# A minibinder against a limpet CARD domain-containing protein

A tyrosine sits in a loop of the target, between a lysine and an aspartate, offering an aromatic ring flanked by opposite charges. The target is a CARD domain-containing protein from Patella caerulea, and the sequence used may be just one domain of it. The binder is a helical miniprotein of 86 residues. All structures and binding changes here are predictions from a computational model, not measurements.

Target sequence: MPCVKGRLPDEQYNKIQSNYTELVADIKYDPMGLARSLFKYHVFDDDDLEKIKREERHDEGCKSDAAAKLLDILLNCGSLAYDNFIKALDDNKYYNALFRLEPGFKRGDKDSKTSNGPFNTPLGRGTVS

Starting binder: MSEKDRKIFLALKRIFEETGDADKVADGMYEYQVVSDAVYEALYEYFVNKLKNDPNNKKLIKFIKKFLKHLGSKYADKLFKELKKL

The two are predicted to dock like this:
């Protein structure tokens, strides 16, 4: 499955960079679980997973280097990477990180406001622009 | 600790006591939009105390290992250190 590389849009890039140290600390207890979710969403490819796995070592309690590698790769995974990163944080229940990036995040609100609406439900109805 | 934070902590504690499931306690943290350091600290203190009172409880140890990722690094690191003493 193809993975489209490219820097995140500036606003999303800056959100991650300005919270980088805190995000590493938030996700360091299971960076591979998060990376596998990003693979499921076609954000990461097999090479990306292998790079992150290689940063894991015998430090069983915290995998800060793997978490940092995950974020470094994510910043260059294309314009869809950020929204899928938010989904992956929710899937893995990293609510500290999720609320840091998206204060007041609610699944229902995101679903009602996302791109699925124009193509799925309100075709011809919801695009009264 | 605020009354709001106390209520949130007690709700999460109840979920733990009823289910023993780290994912369900984390779901509660989403439901209550937990961002308060006081709630995280209360959870940490609660689980450290349970671990010290029952250090051979394999179910509790398994829960705590799964729950570390939900506590944030400050309290997760502290709780992990208590686990390593076992």
């Amino acid at each position: 499955m193809p993975c489209v590389k490219g820097r995140l849009p500036d606003e999303q890039y800056n959100k991650i960079q300005s919270n980088y140290t805190e995000l590493v600390a938030d996700i360091k207890y299971d960076p591979m679980g998060l990376a596998r979710s990003l693979f499921k969403y076609h954000v990461f490819d097999d090479d990306d997973l292998e790079k992150i796995k290689r940063e894991e070592r015998h430090d069983e309690g915290c995998k800060s280097d793997a978490a940092a590698k995950l974020l470094d790769i994510l910043l260059n995974c294309g314009s869809l990477a950020y929204d899928n990163f938010i989904k992956a944080l929710d899937d893995n229940k990293y609510y500290n990180a999720l609320f840091r990036l998206e204060p007041g995040f609610k699944r229902g609100d995101k679903d009602s406001k996302t791109s699925n609406g124009p193509f799925n439900t309100p075709l011809g109805r919801g695009t009264v622009s | 600790m605020s009354e709001k934070d106390r209520k949130i902590f007690l709700a999460l504690k109840r979920i733990f006591e009823e289910t023993g499931d780290a994912d369900k306690v984390a779901d509660g943290m989403y439901e209550y939009q937990v961002v308060s350091d006081a709630v995280y600290e209360a959870l940490y203190e609660y689980f450290v105390n349970k671990l010290k009172n029952d250090p051979n409880n394999k179910k509790l140890i398994k829960f705590i290992k799964k729950f570390l990722k939900h506590l944030g690094s400050k309290y997760a690191d502290k709780l992990f250190k208590e686990l390593k003493k076992l």

In the starting model, binder helices 4 and 5 meet that tyrosine, target Y29. Binder helix 2 lies against target K93 and, with the following loop, reaches a patch around target F99, while helix 3 touches target N96. Each candidate carries one substitution in the binder and is compared with the incumbent, the best design up to that point.

## Helices 4 and 5, facing target Y29 and K93

With D77N, the predicted interaction with the target suffers badly. Binder D77, in helix 5, forms a salt bridge with target K28 and hydrogen bonds with target Y29. Asparagine keeps the shape but removes the charge, so the salt bridge is the likely casualty. The model cannot place this candidate reliably, which leaves its new contacts unknown.

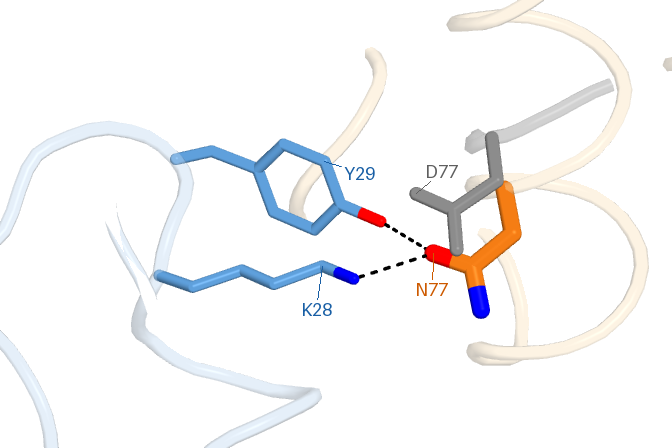
D77N beside target K28 and Y29, with the old side chain in gray, the new one in orange and target residues in blue. Each close-up shows one of several predicted models, with close polar atoms joined by dashes; the description keeps to bonds found in a majority of the models.

When H70K is introduced into the incumbent, modelled binding is greatly weakened. Binder H70, in helix 4, rests against target K93 and hydrogen bonds to its backbone. The candidate has no dependable docking arrangement. Plausibly, a flexible, positive side chain is a poor replacement for a compact ring next to another lysine.

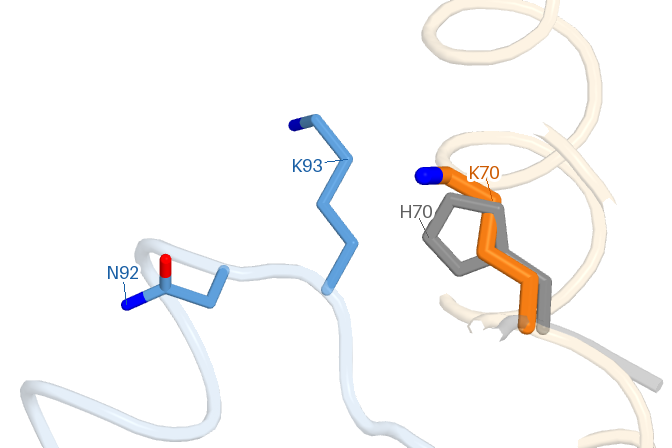
H70K laid onto the earlier pose, with target N92 and K93.

The A76L variant, set against the incumbent, is predicted to be a far weaker binder. The methyl group of binder A76, in helix 5, lies against target Y29. Leucine may be too bulky for so close an approach, although the complex becomes too uncertain to show this directly.

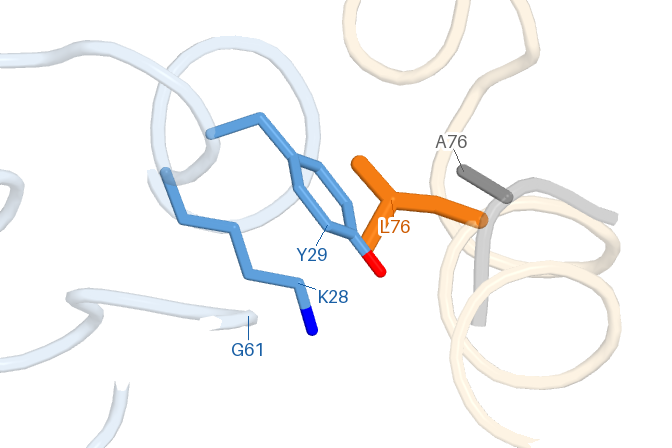
A76L laid onto the earlier pose, with target K28, Y29 and G61.

The binder bearing D77Y underperforms the incumbent by a wide margin in the prediction. Again no trustworthy complex emerges. Tyrosine, like asparagine, cannot form the salt bridge with target K28, and it adds a large ring beside target Y29. The starting design remains the incumbent.

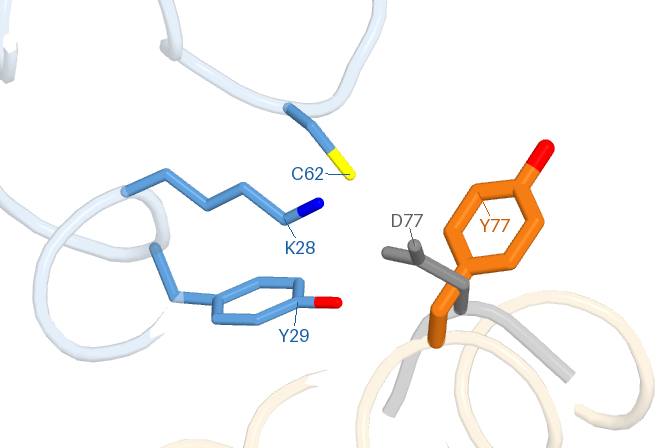
D77Y with target K28, Y29 and C62.

## Around target N96 and A25

The computed interaction between the target and the Y40H variant benefits. Binder Y40, in helix 3, both hydrogen bonds to target N96 and leans against it. Histidine keeps the hydrogen bond, with no steady packing seen in this candidate. A smaller polar ring may suit the asparagine amide better, but the contacts alone do not explain the gain. Y40H is carried forward in the new incumbent.

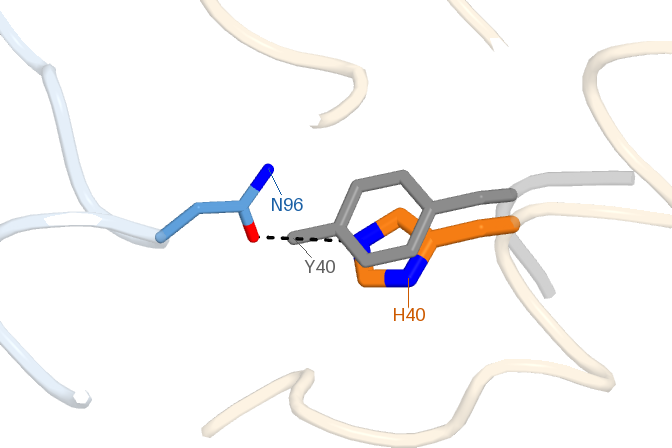
Y40H with target N96.

Introducing G72A sharply weakens predicted binding. Binder G72, in the loop between helices 4 and 5, only grazes target N96, yet the alanine candidate has no reliable position on the target. So light a contact says little about the cause. The loop may need a backbone conformation that favors glycine, or may lack room for a methyl group.

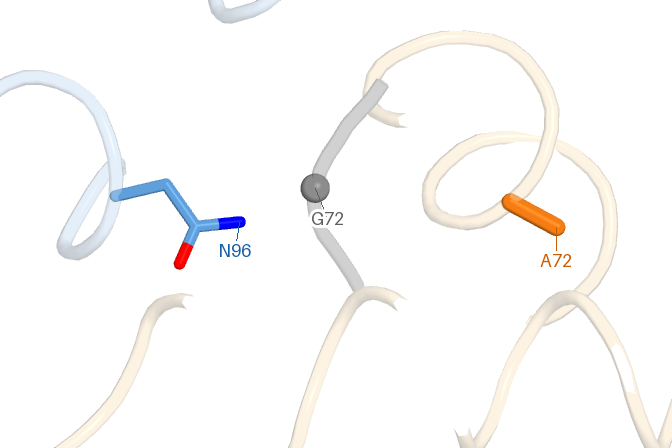
G72A laid onto the earlier pose, with target N96.

Set against the incumbent, the S73E variant is expected to bind far more weakly. In the same loop, glutamate touches target A25 as serine does, but the binder shifts. Binder A76 gains a backbone hydrogen bond to target Y29, while binder Q33 loses its bond to the target F105 backbone and binder V35 leaves target F99. A long acidic side chain may fit poorly here, close to target D26, and so disturb distant contacts.

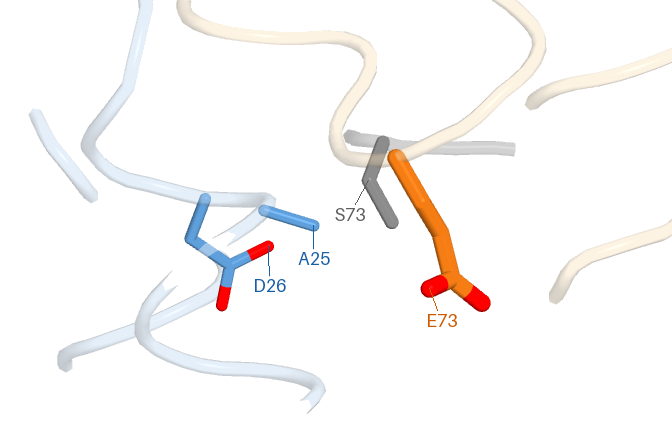
S73E with target A25 and D26.

## Helices 2 and 4 and the aromatic patch

The binder bearing E31A is predicted to underperform the incumbent. Binder E31, in helix 2, just brushes target K106, and alanine makes no lasting contact. The binder moves, and its Q33 loses the hydrogen bond to the target F105 backbone. The glutamate may help position this edge through a loose attraction to the lysine.

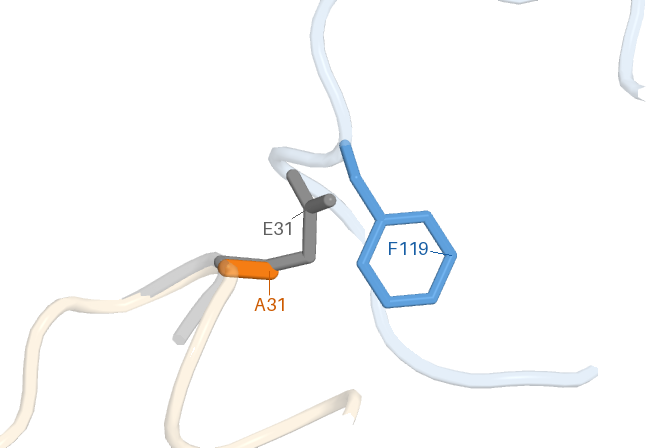
E31A with target F119, the old binder laid onto the new pose.

With K69M, the modelled interaction suffers. Binder K69, in helix 4, forms a salt bridge with target D30, hydrogen bonds to the target N92 backbone and lies along target Y94. Methionine packs against target D30 and Y94, but the polar links vanish and the binder shifts. The charged tip of lysine evidently offers something that a nonpolar chain of similar length cannot.

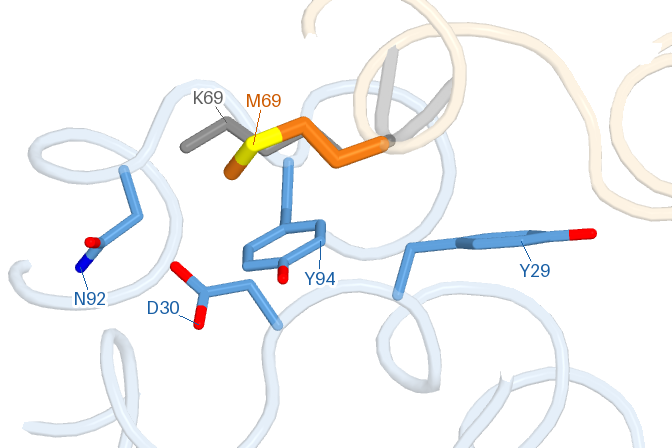
K69M with target Y29, D30, N92 and Y94, the old binder laid onto the new pose.

When Q33I enters the incumbent, computed binding is greatly weakened. Binder Q33, in the loop after helix 2, rests on target F99 and hydrogen bonds to the target F105 backbone. Isoleucine holds neither contact. As the binder resettles, its Y30 loses a bond to the target R107 backbone, its V35 leaves target F99, and its H40 loses the bond to target N96. The glutamine's reach and amide appear to secure this whole side.

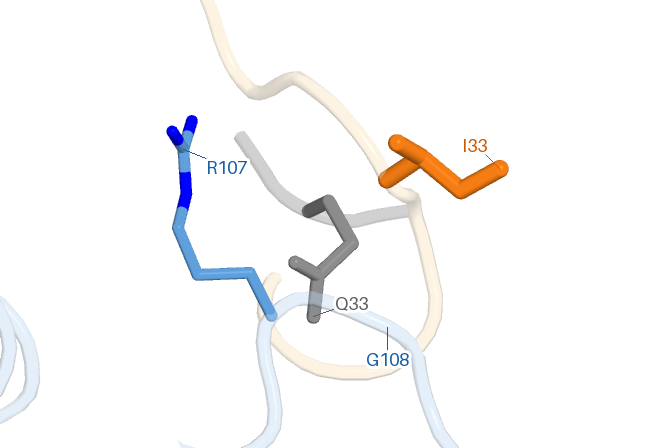
Q33I with target R107 and G108, the old binder laid onto the new pose.

The L71A variant is a weaker predicted binder than the incumbent. Binder L71, in helix 4, hardly touches target N96. With alanine the binder repositions, and the backbones of its residues 71 and 72 hydrogen bond to target N96. Binder K69 also gains packing against target D30, and binder F80 against target C62. However, binder K69 loses its bond to the target N92 backbone, and binder S73 leaves target A25. Leucine may mainly support the binder's own fold, a role that the added contacts would not replace.

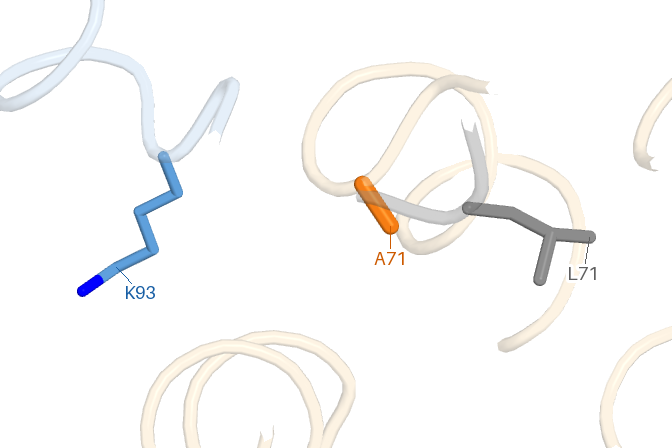
L71A with target K93, the old binder laid onto the new pose.

In the model, the binder bearing Y30W falls far behind the incumbent. Binder Y30, in helix 2, nestles among target Y95, F99, F105 and R107 and hydrogen bonds to the R107 backbone. Tryptophan keeps only the packing with target Y95 and R107. The binder shifts, its Q33 lets go of target F99 and F105, and its H40 loses the bond to target N96, though its A76 gains a backbone bond to target Y29. The larger ring apparently cannot sit where tyrosine does.

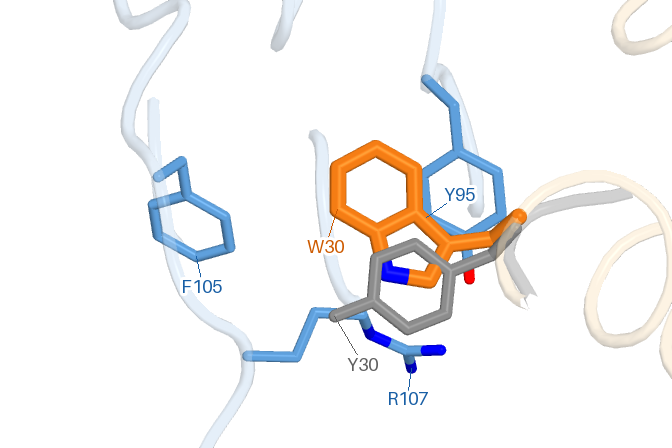
Y30W with target Y95, F105 and R107, the old binder laid onto the new pose.

## Target K28 and the binder's loops

The predicted interaction between the target and the D77E variant suffers heavily. Glutamate preserves the salt bridge with target K28 but loses the hydrogen bond to target Y29. Elsewhere, binder K69 comes to rest on target Y29, and binder A26 parts from target K93. Taken with D77N and D77Y, this suggests that the position needs both the negative charge and the short reach of aspartate.

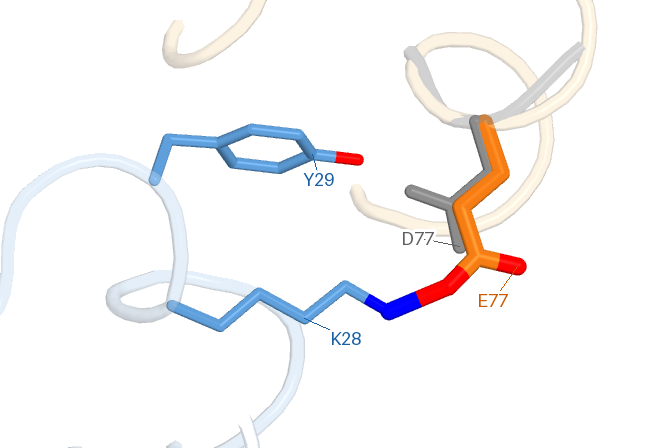
D77E with target K28 and Y29, the old binder laid onto the new pose.

When V35T is introduced, modelled binding improves. Binder V35, in the loop before helix 3, packs against target F99, and so does threonine. The substitution keeps the branched shape while exchanging a methyl for a hydroxyl. That might suit a partly exposed position, but the unchanged contact does not account for the improvement. V35T joins Y40H in the incumbent.

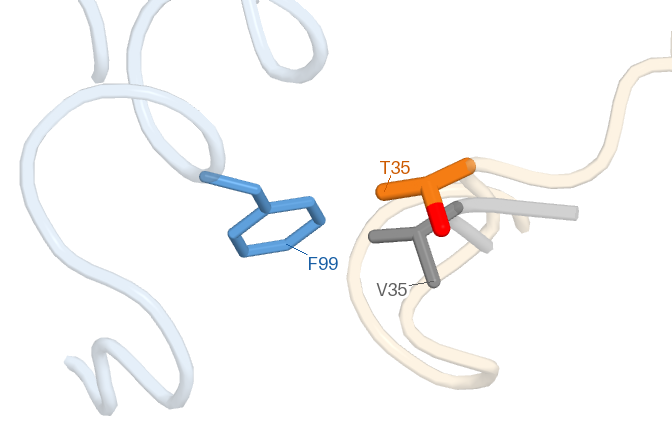
V35T with target F99.

The S73G variant, set against the incumbent, is predicted to be a stronger binder. Serine's packing against target A25 gives way to a hydrogen bond between the backbones of binder G73 and target A25. Removing the side chain probably lets the loop approach more closely, which also fits the poor result with the larger glutamate. S73G is kept alongside Y40H and V35T.

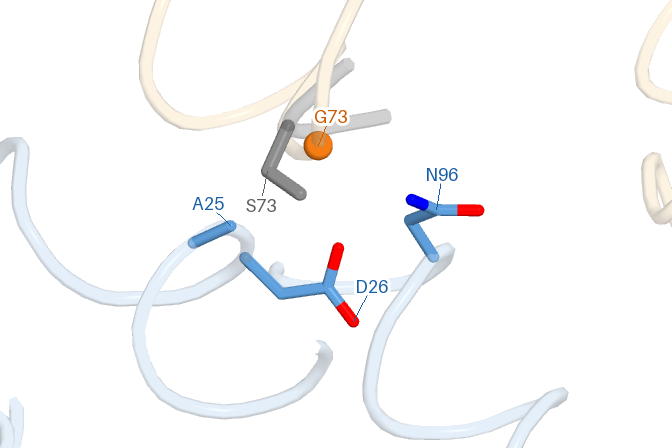
S73G with target A25, D26 and N96, the old binder laid onto the new pose.

## Helix 2 and the target's C-terminal region

The binder bearing Y30A is computed to perform far below the incumbent. Alanine still touches target Y95 and R107, but gives up target F99, F105 and the hydrogen bond to the R107 backbone. Binder D27 gains a salt bridge with target R107, while binder Q33 loses contact with target G104. Tryptophan and alanine forfeit the same contacts at position 30, suggesting that tyrosine's size and hydroxyl together match the patch.

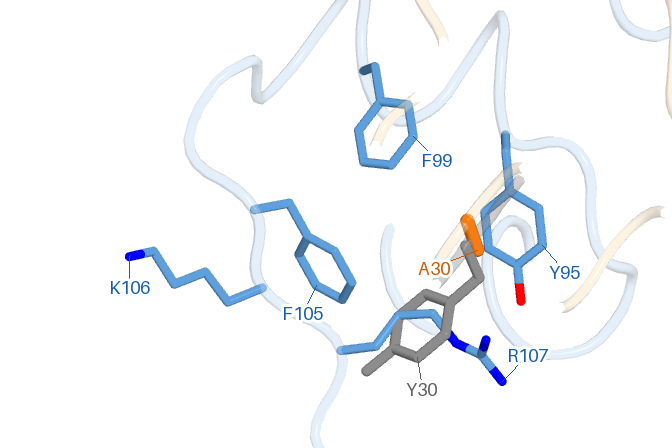
Y30A with target Y95, F99, F105, K106 and R107.

With Y32W, the expected interaction with the target suffers. Binder Y32, in helix 2, has no consistent target contact, whereas tryptophan reaches target G117 and P118. The added packing does not explain the loss, though engaging this probably flexible tail may cost more than it returns. The incumbent stands.

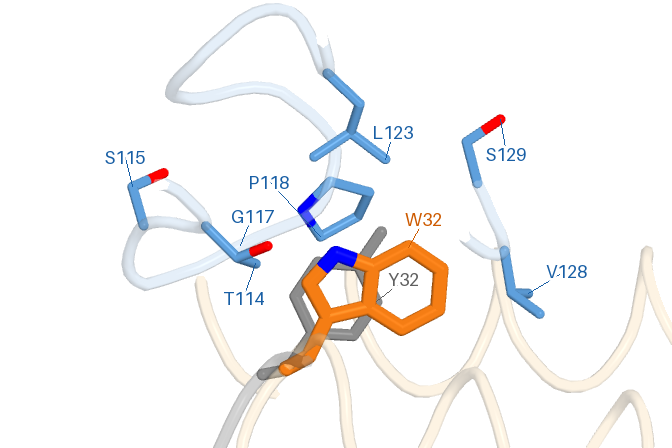
Y32W with target T114, S115, G117, P118, L123, V128 and S129.

## What the target wants

The best design overall is V35T/Y40H/S73G. It is predicted to bind far better than the starting design, and its interface is modelled with confidence.

Final binder: MSEKDRKIFLALKRIFEETGDADKVADGMYEYQVTSDAVHEALYEYFVNKLKNDPNNKKLIKFIKKFLKHLGGKYADKLFKELKKL

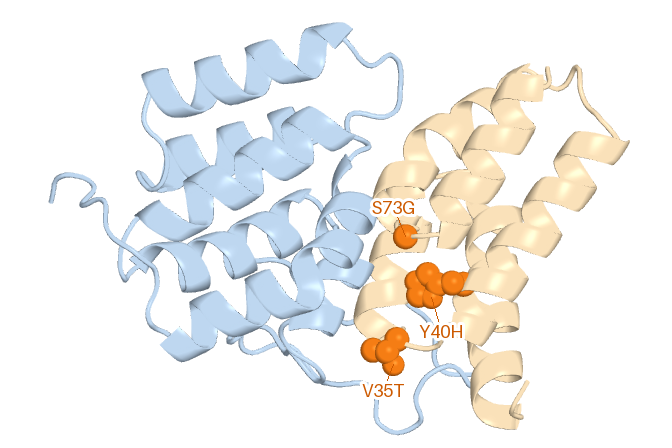
The final complex, with the target in pale blue, the binder in pale orange and the substituted side chains as orange spheres.

Around target Y29, the predictions favor a short acid at binder position 77, aspartate, to engage target K28 and Y29 together. They also favor a small alanine at 76 and a lysine at 69 to reach target D30 and the N92 backbone. The binder loop near target A25 and N96 does best with glycine at both 72 and 73, preceded by leucine at 71. Histidine is preferred to lysine at binder 70, against target K93, and to tyrosine at binder 40, against target N96.

At the aromatic patch, the predictions favor binder Y30 and Q33, which each combine packing with a hydrogen bond to the target backbone, along with T35 against target F99 and E31 near target K106. Binder D23, A26 and D27 meet target K93, and binder L68 and F80 lie against target Y29, but these positions remain untested.

The changes to avoid, by these predictions, are added bulk at binder positions 72, 73 and 76, removal of the charge at 31, 69 or 77, a longer acid at 77, and side chains at 30 or 33 that give up the hydrogen bonds to the target backbone. Extra contacts, as with L71A and Y32W, are not enough to improve predicted binding.